User: The target is a bacterial MazG-related protein: MSEKVKVALKWLKELLDADGVEYQIVGGLAATIHGGSREIADIDLYIHNFDANKVLARVSQFISKPLIHYAEYGWDLEYFQLVYQDQKIEIGLSHNTKIQSALDGSWHQLEIDFSESVSKSYLGIELPVIPVHHLVEYKRILGREVDLIDIQELTLDI
The starting minibinder is: NNLTKEERERRIRYIIIYVAGFAIIEAILAIGKKLGLENSPETKAAVEAVKENVRKAVKKARQ

Predicted starting complex, target first:
Amino acid sequence: MSEKVKVALKWLKELLDADGVEYQIVGGLAATIHGGSREIADIDLYIHNFDANKVLARVSQFISKPLIHYAEYGWDLEYFQLVYQDQKIEIGLSHNTKIQSALDGSWHQLEIDFSESVSKSYLGIELPVIPVHHLVEYKRILGREVDLIDIQELTLDI
Amino acid sequence: NNLTKEERERRIRYIIIYVAGFAIIEAILAIGKKLGLENSPETKAAVEAVKENVRKAVKKARQ
Repeated sequence: MSEKVKVALKWLKELLDADGVEYQIVGGLAATIHGGSREIADIDLYIHNFDANKVLARVSQFISKPLIHYAEYGWDLEYFQLVYQDQKIEIGLSHNTKIQSALDGSWHQLEIDFSESVSKSYLGIELPVIPVHHLVEYKRILGREVDLIDIQELTLDI
Repeated sequence: NNLTKEERERRIRYIIIYVAGFAIIEAILAIGKKLGLENSPETKAAVEAVKENVRKAVKKARQ
């Protein structure tokens, strides 16, 4: 159990809930919460674009990368990065996020549906998490070797 | 960064097999839930049978 992840998640949840910010846990953390085995390096989540300035104001002392347009390694999105007590947190803006297939190079709109979040308890913290079928869907589009490992774990080993 | 044709086809085959299996499992669970049988031995057995068939299909597709 990683104490850094728990401390950061508790802080983040309290902050976002207090301001009524909808969010969804995604990426590697979501895969782990759903039963995957990969170790967590970062906390990844999405918020609505319209909440970005409110959240940035609340977390200003922890920002390690400001809100920027990021377009590398098959991702095209706006995101910012925090470090809270040595734990990296990456917050993407859900509107106009695109992903590129590693299989054929095609670009796809990534749809984040906050209304379909599933509530999961992780490290004693209840979190809104991307549903397994949405996580599998975008990983099959990305099609990287690590994504195939995650798909296998999400479909067979859970 | 550039996949060989064989590696690309391998990834596509694995993705198809896993995604199809997952869709079938999701359908079984949705039907089970609608009927109040989500936790029944029959529903669990059906899910496990699909998982086993997916494992077999992946094993054959490796070569």
Where do they meet?

Reply: The binder's first helix lies across target helices bearing Val132, Arg140, Leu148 and Leu156 and reaches loop residues Leu103 and Gly143. Its second helix meets the target's tail. Residues numbered above 100 are the target's; the rest are the binder's. All structures and effects on binding here are computed, not measured.

User: What does asparagine in place of Phe22 do?

Reply: Phe22, in the first helix, rests against Val132, His133, Val136 and Thr155. The candidate ranks worse than the start. No reliable pose emerges; a small polar amide probably cannot cover this largely nonpolar patch.

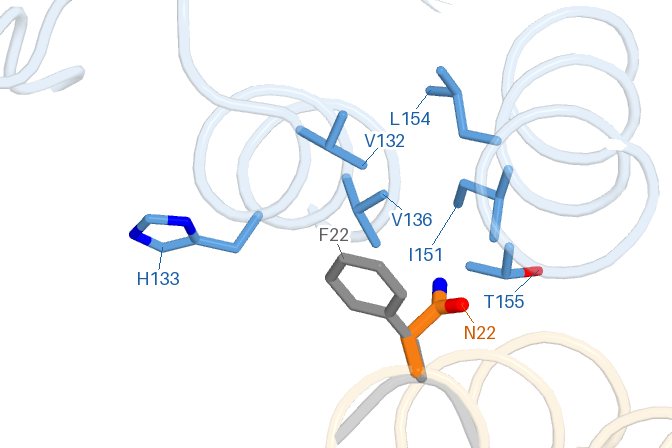
Asparagine (orange) in place of Phe22 (gray), overlaid on the earlier pose, with target residues including Val132, His133 and Thr155 in blue. Here and below, any dashes link polar atoms that lie close in one sampled model; some don't hold up in repeat predictions, and the text doesn't count them.

User: And glutamate in place of Ile16, with glutamine in place of Glu26?

Reply: Neither original residue touches the target consistently. The pair is predicted to boost binding greatly and becomes the current lead. The new residues make no stable contact either, though Ile12 gains Leu103 and Arg10 loses its salt bridge to Glu145. The contacts leave the gain unexplained, and neither replacement can be credited alone.

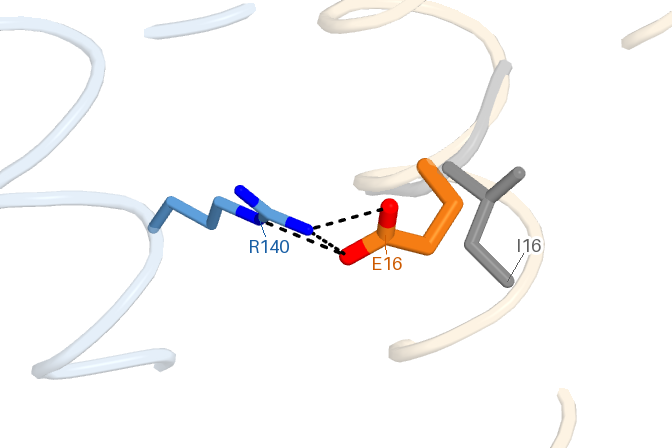
Glutamate in place of Ile16, with target Arg140.

User: What about lysine in place of Glu16, plus methionine in place of Tyr18?

Reply: Glu16 has no regular partner, while Tyr18 touches Leu148, Ile151, Gln152 and Leu156 and hydrogen-bonds to Gln152. This candidate ranks far worse. Methionine keeps only Ile151 and Gln152, without the hydrogen bond. Losing the ring may matter, as may placing a positive lysine near Arg140.

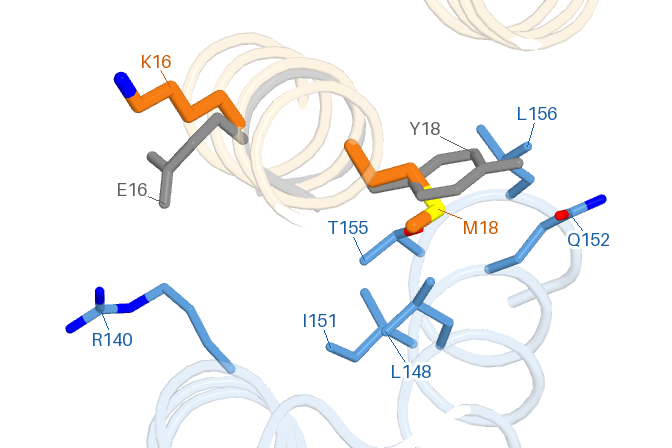
Methionine in place of Tyr18 and lysine in place of Glu16, with target Arg140, Ile151 and Gln152.

User: Tyrosine in place of Phe22?

Reply: In the current lead, Phe22 contacts Val132, His133 and Thr155. The calculation strongly disfavors the replacement. Tyrosine has the same neighbors, so contacts offer no explanation; perhaps its hydroxyl is costly to bury.

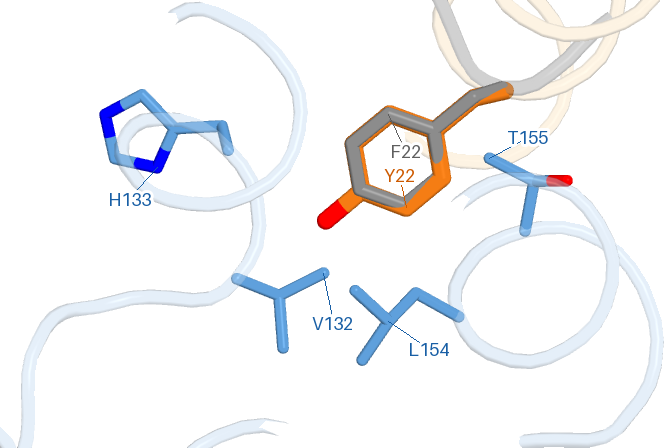
Tyrosine in place of Phe22, beside target Val132, His133 and Thr155.

User: How does threonine in place of Ile15 fare?

Reply: Ile15 lies against Arg140 and Ile151. Threonine is far inferior by the score. The binder cannot be placed confidently, which suggests that this spot needs a larger, more hydrophobic side chain.

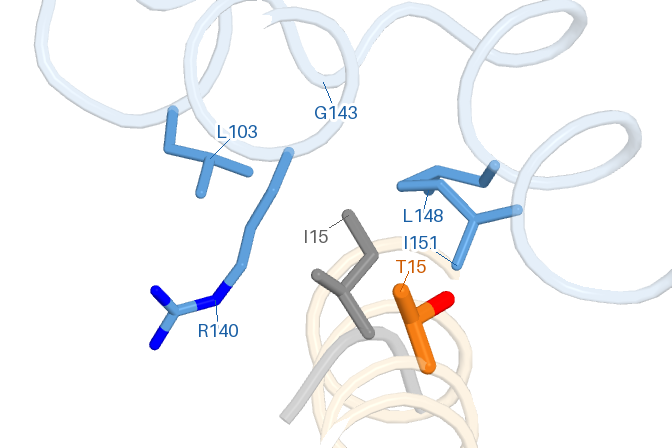
Threonine in place of Ile15, with target Arg140, Leu148 and Ile151.

User: And threonine in place of Tyr18?

Reply: Tyr18 spans the target helix from Leu148 to Leu156. The replacement is predicted to diminish binding sharply. It yields no dependable pose, plausibly because threonine is too short to cover that surface.

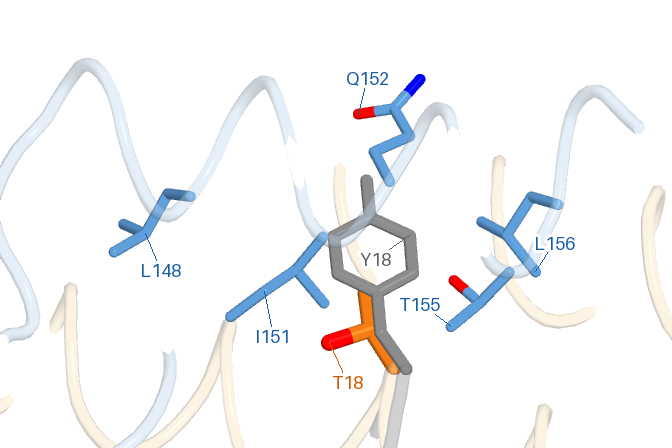
Threonine in place of Tyr18, with target Leu148, Gln152 and Leu156.

User: What of valine in place of Asn1, together with tyrosine in place of Phe22?

Reply: Asn1, in a loop, grazes Ala102; Phe22 meets Val132, His133 and Thr155. The candidate ranks far worse. Valine finds no lasting contact, and tyrosine keeps the ring's partners. Tyrosine alone fares similarly, making it the likelier cause.

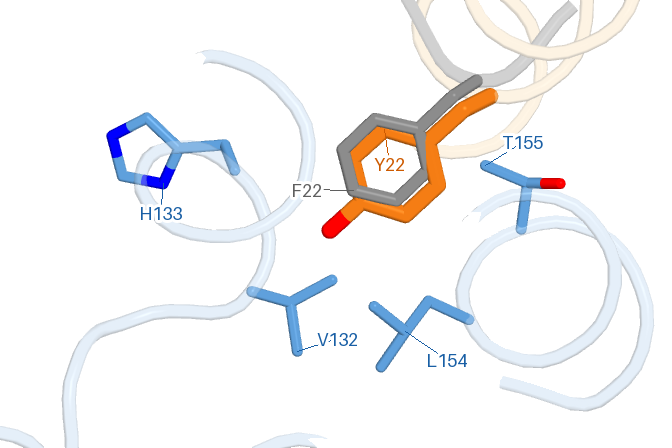
Tyrosine in place of Phe22, among target Val132, His133, Leu154 and Thr155.

User: Isoleucine in place of Tyr14?

Reply: Tyr14, in the first helix, leans on Leu148. Isoleucine is strongly favored by the calculation and joins Glu16 and Gln26 in the current lead. It still touches Leu148, while Ile15 gains Gly143 and Leu148, and Tyr18's backbone hydrogen-bonds to Thr155. The smaller side chain may let the helix settle closer.

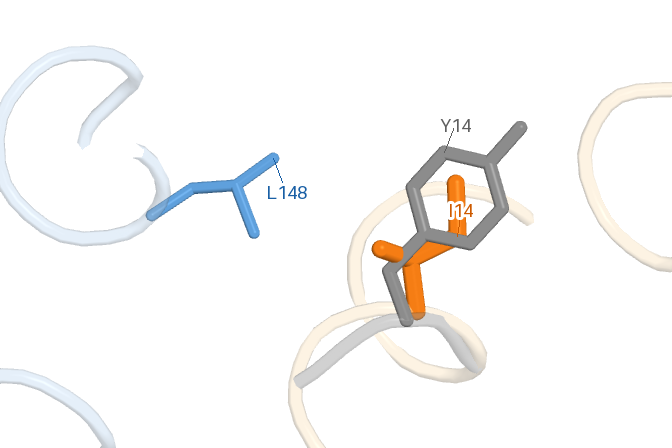
Isoleucine in place of Tyr14, beside target Leu148.

User: What happens with histidine in place of Arg11?

Reply: Arg11 touches Leu103, hydrogen-bonds to Gly143's backbone and forms a salt bridge with Glu145. Histidine ranks far worse. It hydrogen-bonds to Glu145 and touches Leu148, but Ile15 loses Gly143 and Tyr18 loses Thr155. A rigid ring here may unseat the helix.

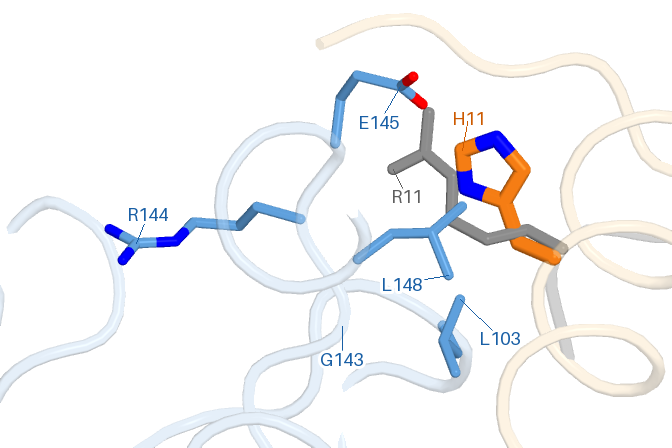
Histidine in place of Arg11, with target Gly143, Glu145 and Leu148.

User: And asparagine in place of Arg11?

Reply: The same links to Leu103, Gly143 and Glu145 are at stake. The candidate ranks about level, so the current lead stays. Asparagine touches only Leu148, and Arg8 lets go of Leu103. Apparently the salt bridge is dispensable, though the contacts do not show what compensates.

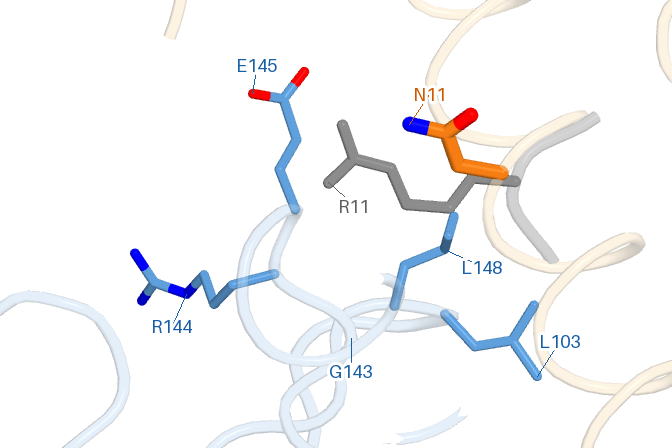
Asparagine in place of Arg11, with target Leu103, Glu145 and Leu148.

User: How about isoleucine in place of Val19?

Reply: Val19 sits against Arg140 and Ile151. The replacement is predicted to diminish binding greatly. Isoleucine trades Ile151 for Val136, while Ile15 loses Gly143 and Tyr18 loses Thr155. The space seems too tight for an extra carbon.

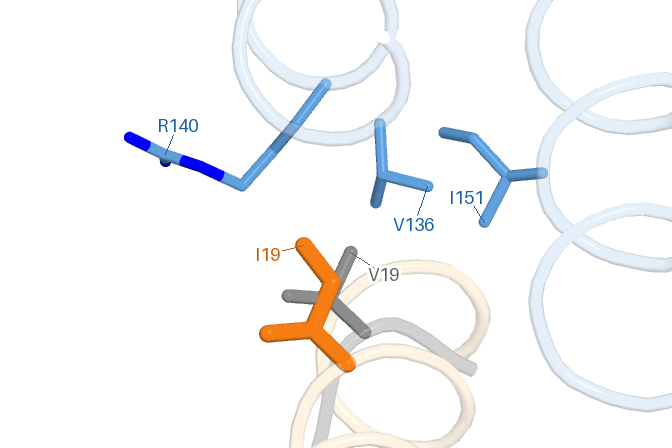
Isoleucine in place of Val19, among target Val136, Arg140 and Ile151.

User: Methionine in place of Gln26, with serine in place of Glu52?

Reply: Gln26 just brushes Val132; Glu52, in the second helix, has no consistent target partner. The pair is inferior by the score. Methionine reaches Ile158 and serine gains nothing, so contacts do not explain the drop. Serine's weaker preference for helices might contribute.

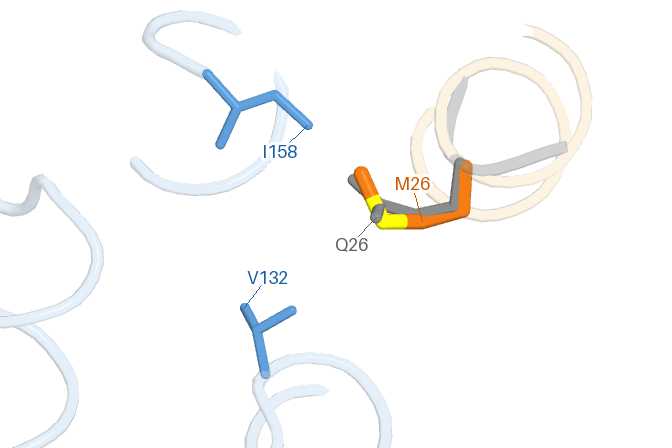
Methionine in place of Gln26, with target Val132 and Ile158.

User: What does tyrosine in place of Arg11 do?

Reply: Arg11 still engages Leu103, Gly143 and Glu145. Tyrosine is heavily disfavored by the calculation. It touches Leu103 and Leu148 and hydrogen-bonds to Glu145, but Ile15 loses Gly143 and Leu148. As with histidine, a ring appears to disturb neighboring packing.

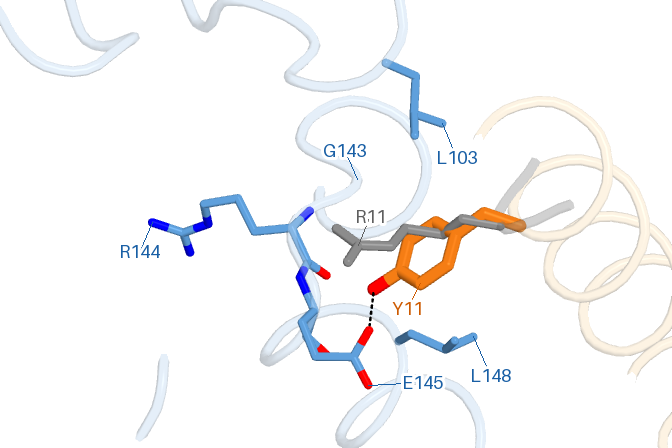
Tyrosine in place of Arg11, with target Leu103, Glu145 and Leu148.

User: Tryptophan in place of Tyr18?

Reply: Tyr18 now contacts Leu148, Gln152, Thr155 and Leu156. Tryptophan ranks worse. It loses Leu148 and the hydrogen bonds to Gln152 and Thr155, while Val54 and Arg55 come off Leu156. The bulkier ring may push the second helix away.

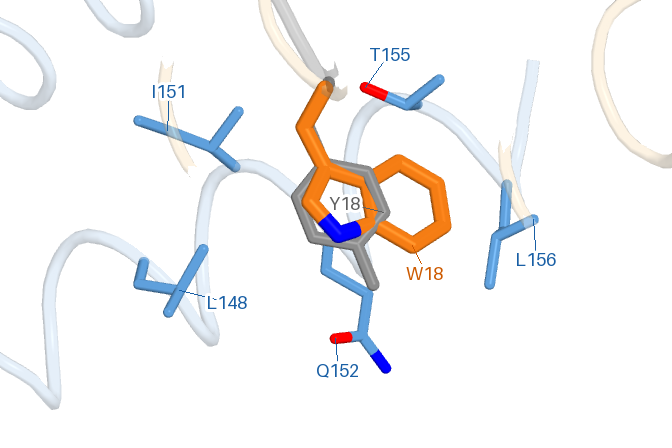
Tryptophan in place of Tyr18, with target Gln152, Thr155 and Leu156.

User: And alanine in place of Ile12, with phenylalanine in place of Tyr18?

Reply: Ile12 touches Leu103, and Tyr18 hydrogen-bonds to Gln152 while covering its neighbors. Predicted binding is essentially unchanged, and neither replacement is kept. Alanine still reaches Leu103; phenylalanine covers Leu148, Ile151, Gln152 and Leu156. The ring probably matters more than the hydroxyl, although the two replacements could offset each other.

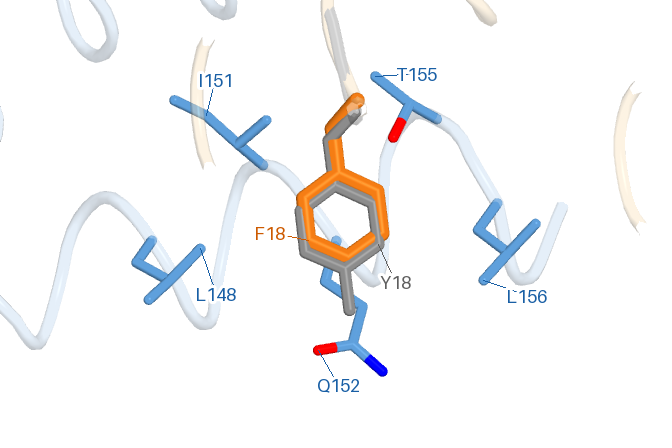
Phenylalanine in place of Tyr18, with target Leu148, Ile151, Gln152 and Leu156.

User: What about isoleucine in place of Lys51?

Reply: From the second helix, Lys51 rests on Leu156 and hydrogen-bonds to the backbones of Leu156 and Ile158. The candidate is far inferior by the score. Isoleucine retains Leu156, but its side chain cannot donate hydrogen bonds, which likely loosens the hold on the target's tail.

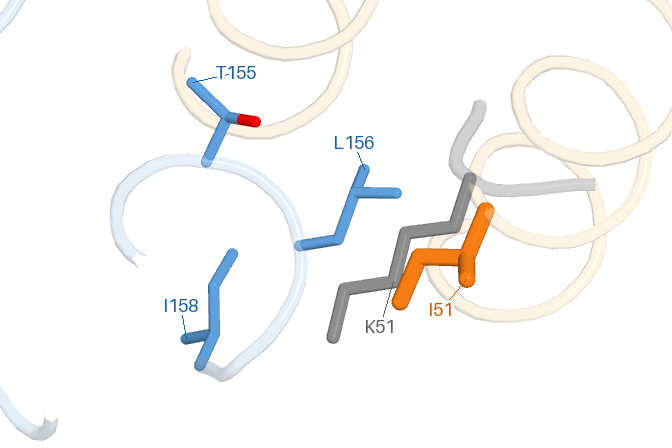
Isoleucine in place of Lys51, near target Leu156 and Ile158.

User: Tyrosine in place of Ala23?

Reply: Ala23, in the first helix, makes no sustained target contact. Tyrosine is superior by the score and enters the current lead. It lies against His133 and Glu137 and hydrogen-bonds to Glu137, apparently extending the interface to a surface beyond alanine's reach.

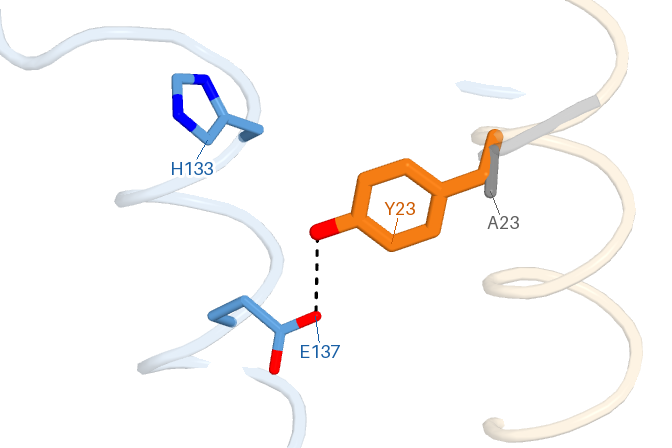
Tyrosine in place of Ala23, beside target His133 and Glu137.

User: And methionine in place of Arg55?

Reply: Arg55, in the second helix, lies along Leu156. The replacement is predicted to diminish binding. Methionine only skims Leu156, while Phe22 loses Val136 and Tyr23 loses His133, hinting at a shift of the whole binder.

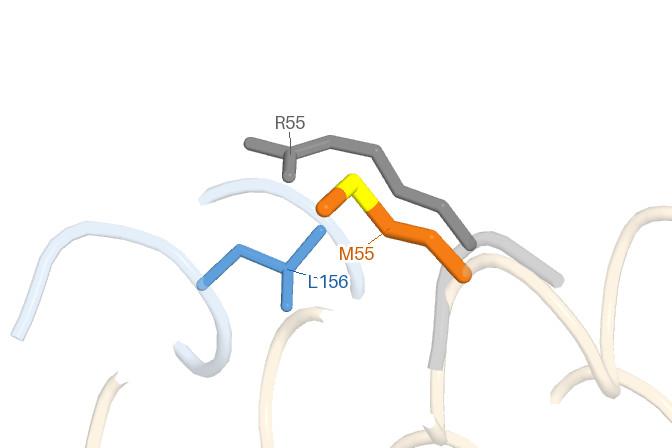
Methionine in place of Arg55, near target Leu156.

User: Which design ranks best overall?

Reply: The one carrying Ile14, Glu16, Tyr23 and Gln26, which ranks far better than the start: NNLTKEERERRIRIIEIYVAGFYIIQAILAIGKKLGLENSPETKAAVEAVKENVRKAVKKARQ

Its interface is confidently predicted, and in this model Glu16 forms a salt bridge with Arg140.

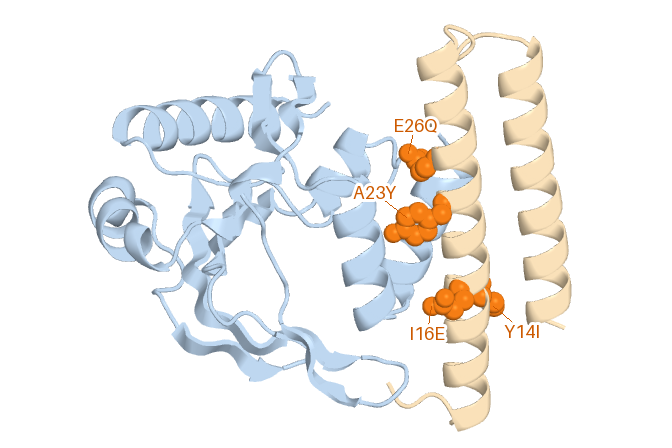
The whole final complex, with the target pale blue, the binder pale orange and side chains that differ from the start as orange spheres.

User: So what does this target want from a binder?

Reply: The predictions favor a closely fitted hydrophobic face on the first helix: isoleucines at 14 and 15 by Leu148, valine at 19 by Arg140, and phenylalanine at 22 by Val132. Position 18 suits tyrosine, or probably phenylalanine. Around that core they favor tyrosine at 23 reaching Glu137, lysine at 51 bonding to the tail's backbone, and arginine at 55 on Leu156. Glu16 and Gln26 are supported only as a pair, and position 11 accepts arginine or asparagine.

They disfavor small polar residues at 15, 18 and 22, rings at 11, and nonpolar substitutes at 51 and 55. Added bulk in the core also ranks poorly, whether a second ring at 18, an extra carbon at 19 or a hydroxyl at 22.